Tuning a nanobody against a Siphonobacter monooxygenase

The starting design was a 123-residue nanobody modelled against a helix, loop and strand edge of an antibiotic biosynthesis monooxygenase from Siphonobacter. All contacts and outcomes here were computed from predicted structures of the interface, not measured.

Target: MYPSMNSSDESHLIITIQSKPEHQTQIRELLLAQVDPIRREAGCLYYNLFQPTEDLHTFIILTGWATKEALDVHQSQPQAIRVVGQLTPLLARPIQSLSTRRLSENPV

Starting nanobody: QVQLVESGGGLVQAGGSLRLSCAASGFLFGFYSMGWYRQAPGKEREFVAAIRRGDGKTYYADSVKGRFTISRDNAKNTVYLQMNSLKPEDTAVYYCAVLMSDEGDDFTRADYWGQGTQVTVSS

The two are predicted to dock like this:
Amino acid sequence: MYPSMNSSDESHLIITIQSKPEHQTQIRELLLAQVDPIRREAGCLYYNLFQPTEDLHTFIILTGWATKEALDVHQSQPQAIRVVGQLTPLLARPIQSLSTRRLSENPV
Amino acid sequence: QVQLVESGGGLVQAGGSLRLSCAASGFLFGFYSMGWYRQAPGKEREFVAAIRRGDGKTYYADSVKGRFTISRDNAKNTVYLQMNSLKPEDTAVYYCAVLMSDEGDDFTRADYWGQGTQVTVSS
């Protein structure tokens, strides 16, 4: 059993990915393929992919990790580096990220 | 939003050294190649140095090889340029940039730039 972690140990990110217009389908499929493998990584609390309903060129990922170290391990994996390398030529801009802190308690 | 903030510029005598820093935020810094560029008055921006995402391989313009060293600290989201043996010809505004293409050592495309930091080398 894992006791409730102090939320200050967690790392949460809002990631925004903006495609070049002609590449949105390729990016969507690439990102969808990453969801299940990432959810199975140690320390992944959630990893959810969204698209704004009125902006098909934008993808949003909400993701949380039990510790900063778990996020660092994820980001250092060769697969993560390869996927970002595959994405980068298809993007309008660098993958944006916003670090956040969880303020609400986990559901019971 | 992507932000790049350069610092560490200043006035230095020829033969001196400076260390430039570039604080990055708002993007997945560790996944991107980063570069330094410079622009002297009345001249076009020119490539100075780059450090590749992943393996950290470094690249330099011929005019700075052996004198300048690019490095990065992914934990601090920071890129550095150590500049040694400075010459008056190194006088320029130095810009940090995010490199969106890392194929074939083509460093002519930088998509995101900082405000720059002035380096002045007196003779």
């Amino acid at each position: 059993m894992y006791p409730s972690m102090n939320s200050s140990d967690e790392s949460h990110l809002i990631i925004t990915i903006q495609s070049k217009p002609e590449h949105q389908t390729q990016i969507r499929e690439l990102l969808l393929a990453q969801v299940d493998p990432i959810r199975r990584e140690a320390g992944c609390l959630y990893y959810n992919l969204f698209q704004p309903t009125e902006d098909l060129h934008t993808f949003i990922i909400l993701t949380g990790w039990a510790t900063k170290e778990a996020l660092d391990v994820h980001q250092s994996q060769p697969q993560a580096i390869r996927v970002v390398g595959q994405l980068t030529p298809l993007l309008a801009r660098p993958i944006q990220s916003l670090s956040t802190r969880r303020l609400s308690e986990n559901p019971v | 939003q992507v932000q790049l903030v350069e610092s560490g510029g200043g006035l230095v005598q020829a033969g001196g050294s400076l260390r430039l820093s570039c604080a990055a935020s708002g993007f997945l810094f560790g996944f991107y190649s980063m570069g330094w560029y410079r622009q002297a008055p009345g001249k076009e921006r020119e490539f100075v140095a780059a450090i590749r995402r992943g393996d950290g391989k470094t690249y330099y313009a011929d005019s700075v090889k052996g004198r300048f060293t690019i490095s990065r600290d992914n934990a601090k989201n920071t890129v550095y340029l150590q500049m040694n043996s400075l010459k008056p010809e190194d006088t320029a505004v130095y810009y940090c940039a995010v490199l969106m293409s890392d194929e074939g050592d083509d460093f002519t495309r930088a998509d995101y730039w900082g405000q720059g930091t002035q380096v002045t080398v007196s003779s």

Numbering is sequential along each chain, not an antibody scheme. In the nanobody's CDR1, G26 and L28 made backbone hydrogen bonds with target S97 and I95, while F31 and Y32 covered the neighboring helix and loop. CDR2's R53 hydrogen-bonded to the backbone of target I81, and CDR3's M100 and Y112 lay against target R93 and P94. All swaps were in the nanobody, each set made on the best design so far, called the parent sequence.

1. G54L+K57S+Y112E. In CDR2, G54 grazed target I81 and K57 had no lasting contact, while Y112 rested on target R93 and P94. Computed binding went up, and this became the parent sequence. E112 formed a salt bridge with R93 while staying against P94, L54 leaned on I81, and S57 remained off the interface. Charge pairing and added nonpolar contact are both plausible causes, but their shares cannot be separated.

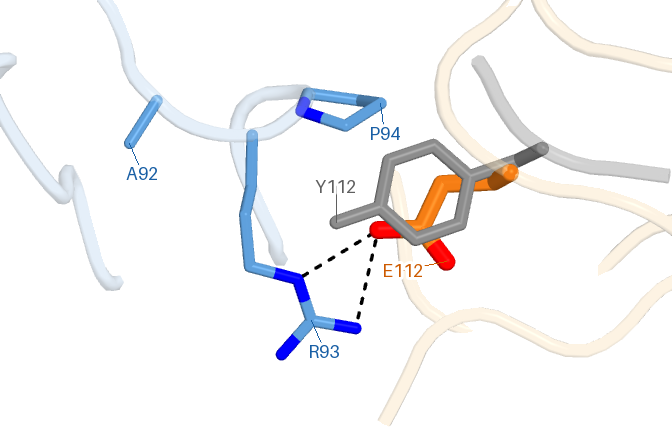
Y112E beside target R93 and P94, with the old side chain gray, the new one orange and target residues blue. Dashes in these pictures mark polar contacts in a single prediction; the description keeps to bonds found in a majority of the models.

2. G26N+F31Y. G26 was bonded to target S97 through its backbone, and F31 sat against target Q75, I81 and V84. Predicted affinity was about the same, so the parent sequence stayed. N26 kept the backbone bond, which needs no particular side chain. Y31 kept the ring contacts and added a hydrogen bond to the Q75 backbone, perhaps only repaying the cost of taking a hydroxyl out of water.

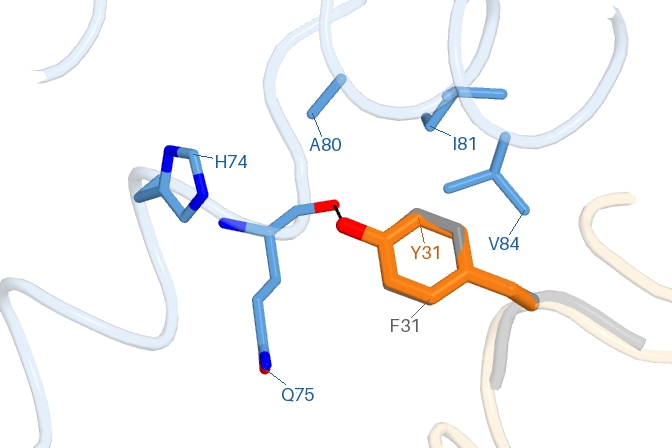
F31Y with target Q75, A80, I81 and V84.

3. L28G+R53K. L28 shared a backbone hydrogen bond with target I95 and nestled against I95 and S97, whereas R53 only brushed target I81 and G85 in this parent. Predicted binding was far weaker, and both swaps were dropped. G28 lost the bond and most of the contact, and K53 found no steady partner. Glycine removes a nonpolar side chain and loosens the backbone, which probably unsettled the strand pairing, though R53K may have contributed.

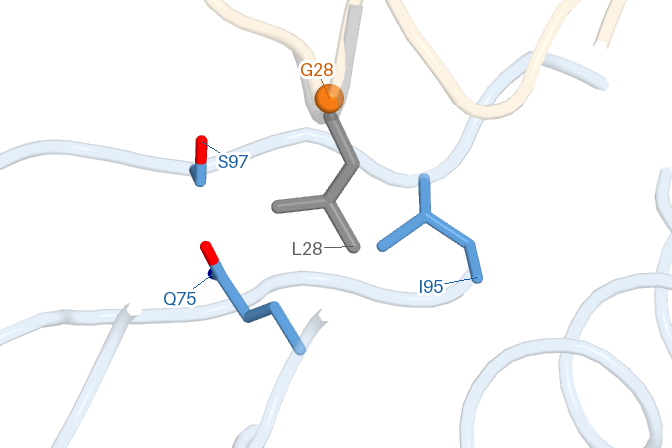
L28G near target Q75, I95 and S97.

4. F31H+Y32F. F31 lay on target Q75, I81 and V84, while Y32 touched target T88 and P94 and hydrogen-bonded to the I95 backbone. The design was superior by the score and became the parent sequence. H31 hydrogen-bonded to the Q75 backbone while still touching I81 and V84. F32 traded its bond to I95 for nonpolar contact, and nanobody M100 lost touch with T88. Phenylalanine may suit that greasy patch, and histidine the polar edge. Y31 had bonded to Q75 without a gain, so that bond alone is a doubtful explanation.

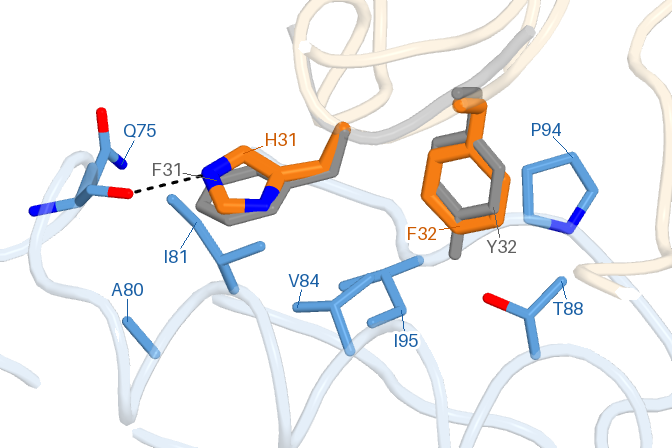
F31H and Y32F among target Q75, I81, V84, T88, P94 and I95.

5. H31F+R53S. H31 and R53 hydrogen-bonded to the backbones of target Q75 and I81, respectively. Computed binding went down, leaving the parent sequence in place. F31 settled against Q75, A80, I81 and V84, and nanobody F32 gained target L91, but S53 made no lasting contact. Both hydrogen bonds were gone, and the extra nonpolar contact apparently did not compensate.

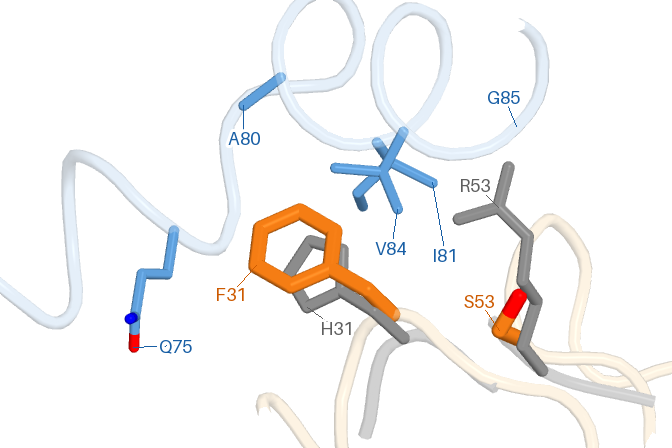
H31F and R53S by target Q75, A80, I81, V84 and G85.

6. L54V+D102A. L54 leaned on target I81, and CDR3's D102 on target G85. By the model, this design was more likely to bind, and it took over as the parent sequence. V54 kept the I81 contact, while A102 touched both G85 and P89. Those target residues offer no charge to pair with aspartate, so a small nonpolar side chain plausibly fitted better, though the valine may also have helped.

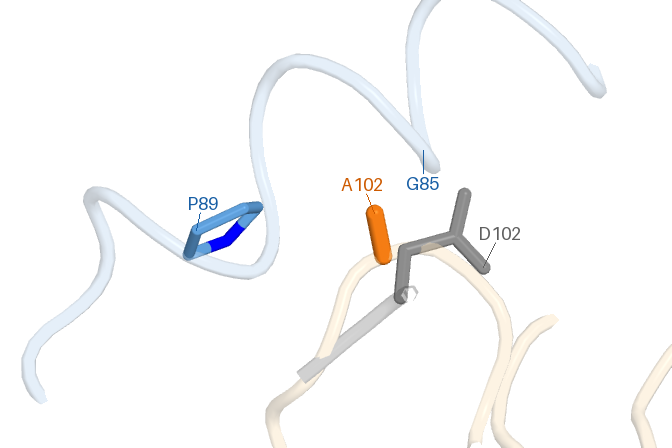
D102A next to target G85 and P89.

7. F27Y+L28K+A102G. F27 rested on target P94, L28 held target I95 and S97, and A102 met target G85 and P89. Predicted affinity was far lower, and the swaps were discarded. The model could not place the nanobody reliably, so new contacts were unknown. Each swap made a nonpolar contact more polar or smaller, and any could have mattered.

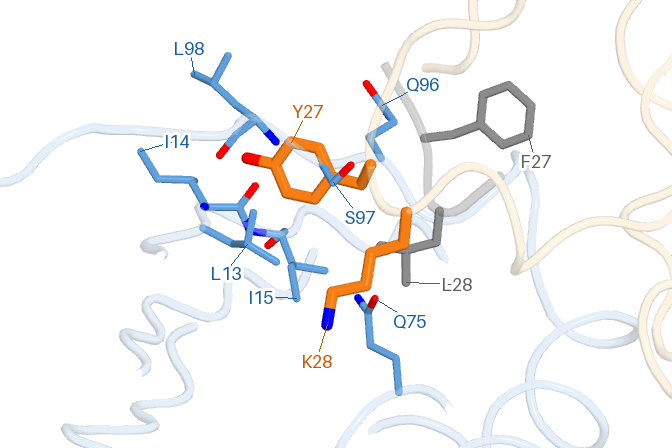
L28K and F27Y overlaid on the parent's pose, near target I15, Q75, Q96 and S97.

8. F27H+M100L+S101L. F27 touched target P94, M100 stretched across target L91, R93 and P94, and S101 skimmed target T88. The design was far inferior by the score and was set aside. No trustworthy binding position emerged. Histidine is a more polar partner for proline, and branched leucine may not follow the loop as flexible methionine did, but both ideas are guesses.

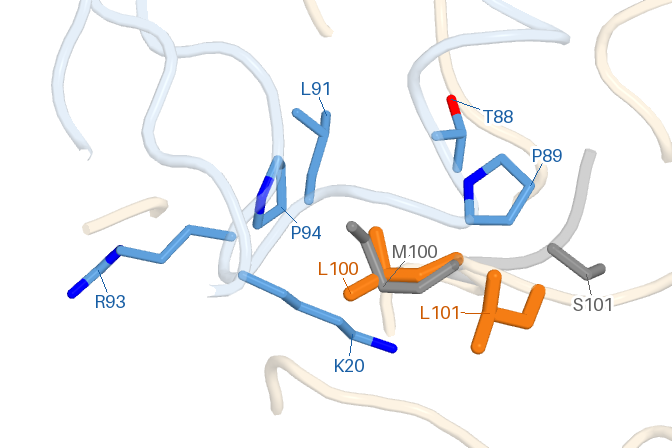
M100L and S101L overlaid on the parent's pose, with target T88, P89, L91, R93 and P94.

9. F27S+H31F+M100R. F27 and M100 both met target P94, with M100 also on L91 and R93, and H31 bonded to target Q75. Computed binding fell sharply, so the parent sequence stood. The placement was too uncertain to read contacts. F31 had been compatible with earlier poses, so suspicion falls more on losing the ring at 27 or bringing a positive charge toward target R93.

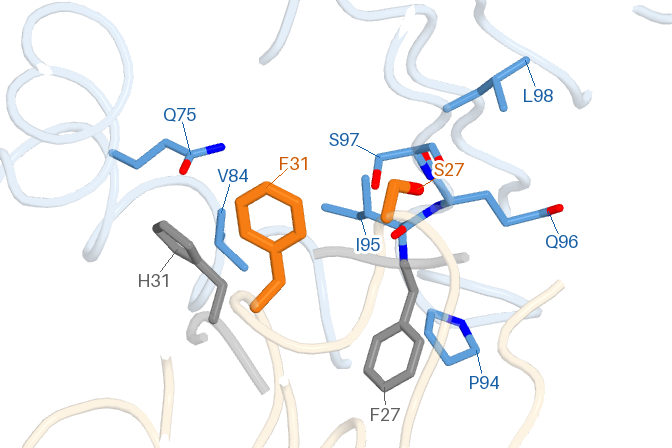
H31F and F27S overlaid on the parent's pose, near target Q75, V84, P94 and S97.

10. F32Y+S101K+E112I. F32 covered target V84, T88, P94 and I95, S101 grazed T88, and E112 paired with target R93. This design was much less likely to bind, by the model, and was not kept. It had no dependable pose. Tyrosine had been accommodated at 32 before, so removing an acid while adding lysine near a positively charged target loop seems the likelier trouble.

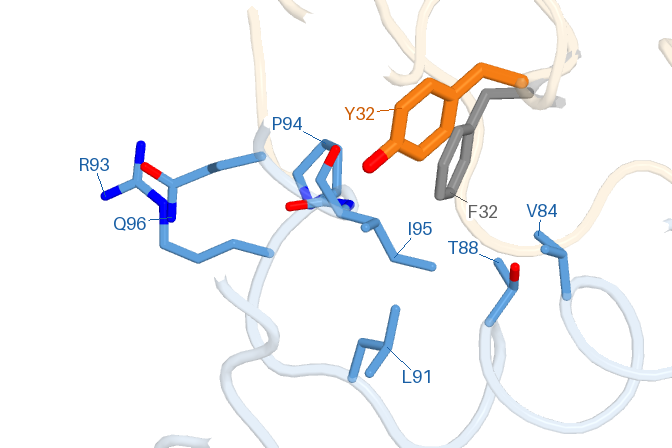
F32Y overlaid on the parent's pose, among target V84, T88, P94 and I95.

11. M100A+S101H+R109S. M100 spanned target L91, R93 and P94, S101 lightly touched target T88, and CDR3's R109 sat near the like charge of target K20. Predicted binding was much weaker, and the parent sequence remained. A100 reached only P94, H101 met P89 and hydrogen-bonded to the L91 backbone, and S109 had no steady contact. Nanobody F32 and D111 gained target L91 and P94, respectively, but F32 lost V84 and T88, and A102 lost P89. Shortening methionine may have shifted the interface enough to outweigh the new bond and any relief from repulsion.

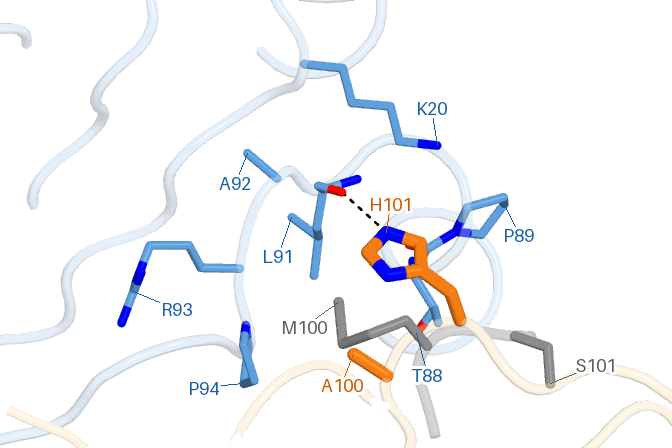
M100A and S101H along target T88, P89, L91, R93 and P94.

12. F27S+L28D+D111Q. F27 and L28 lay along target P94, I95 and S97, and CDR3's D111 just reached target A92. Predicted affinity dropped steeply, and nothing was carried forward. The model found no convincing arrangement. Replacing adjacent hydrophobic residues with a small polar one and an acid probably undermined CDR1's hold on the strand.

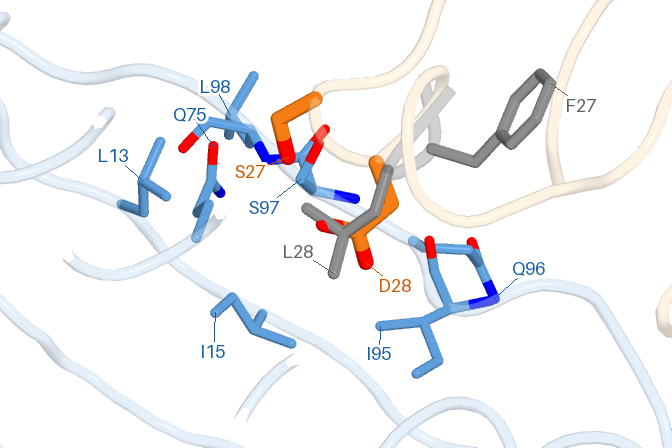
L28D and F27S overlaid on the parent's pose, near target I95, Q96 and S97.

13. G26Q+L28W+S101K. G26 and L28 made backbone bonds to target S97 and I95, and S101 brushed target T88. The result was greatly inferior by the score and was discarded. Its position on the target was unresolved. Since position 26 had tolerated asparagine, tryptophan's bulk or lysine's charge is the more natural suspect.

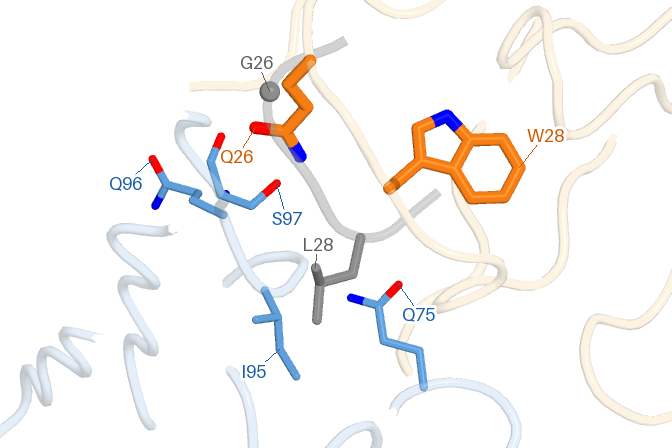
G26Q and L28W overlaid on the parent's pose, beside target Q75, I95, Q96 and S97.

14. F32L+L99I+M100Y. F32 and M100 together covered target V84, T88, L91 and R93 through I95, while CDR3's L99 was at the fringe of T88. Computed binding went far down, and the parent sequence was retained. No reliable complex was predicted. All three new side chains were largely hydrophobic, which suggests that shape mattered here as well as greasiness.

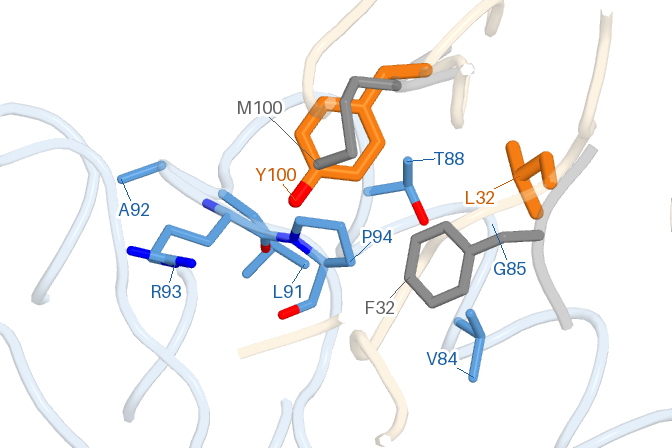
F32L and M100Y overlaid on the parent's pose, with target V84, T88, L91, R93 and P94.

15. L28I+E112Y. L28 lay against target I95 and S97, and E112 formed the salt bridge with target R93. The model rated this design far less likely to bind, so it was dropped. Its pose was uncertain. Tyrosine cannot make that salt bridge, yet the starting design had docked with Y112, so isoleucine's branching next to the paired backbone may also have hurt.

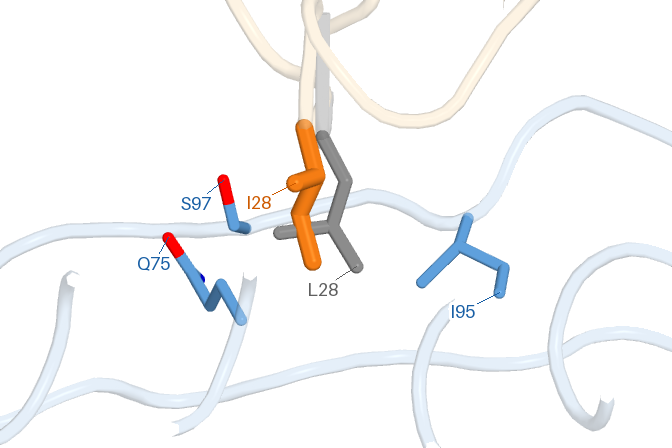
L28I by target Q75, I95 and S97.

16. R53N+E112V. R53 hydrogen-bonded to the backbone of target I81, and E112 touched target P94 while pairing with R93. Predicted binding was weaker, and the parent sequence was unchanged. N53 had no steady contact, V112 kept only P94, and nanobody F32 gained target L91. Losing both polar links probably explains the decline, though neither swap was tested alone.

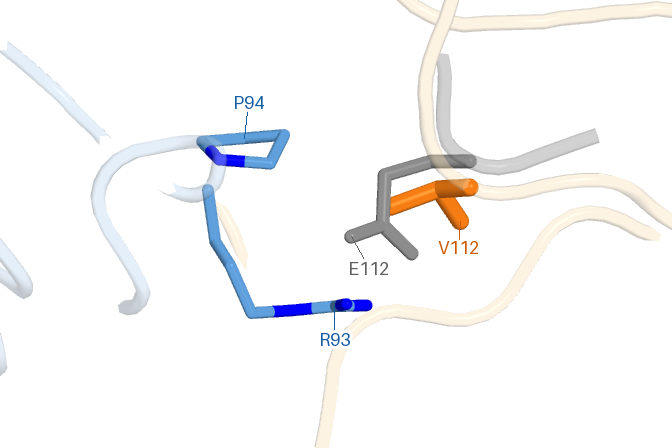
E112V beside target R93 and P94.

Design 6 was the best overall, carrying F31H+Y32F+G54V+K57S+D102A+Y112E relative to the start. Its predicted binding was far stronger than the starting design's, with a confidently modelled interface.

Final nanobody: QVQLVESGGGLVQAGGSLRLSCAASGFLFGHFSMGWYRQAPGKEREFVAAIRRVDGSTYYADSVKGRFTISRDNAKNTVYLQMNSLKPEDTAVYYCAVLMSAEGDDFTRADEWGQGTQVTVSS

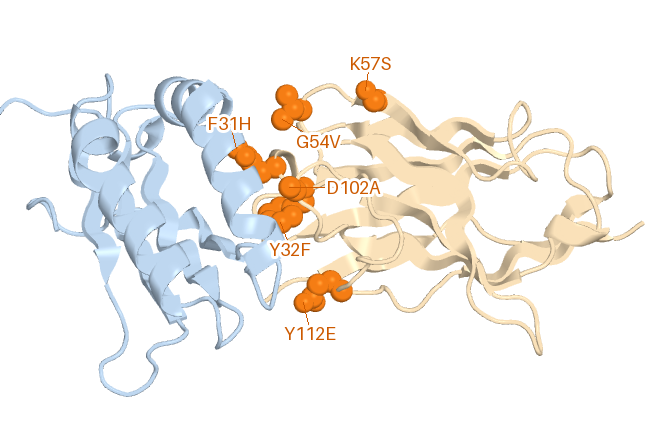
The final complex, with the target pale blue, the nanobody pale orange and side chains that differ from the start as orange spheres.

For this target, the predictions favor a nonpolar center around target P94, supplied by nanobody F27, F32 and M100, with G26 and L28 pairing to the strand edge. Along the helix they favor a hydrogen-bonding ring at 31, arginine at 53 and small nonpolar side chains at 54 and 102. Glutamate at 112 suits target R93. They disfavor replacing F27, L28, R53, M100 or E112, or enlarging S101, although those swaps always came in combinations, so the blame on any one remains an inference.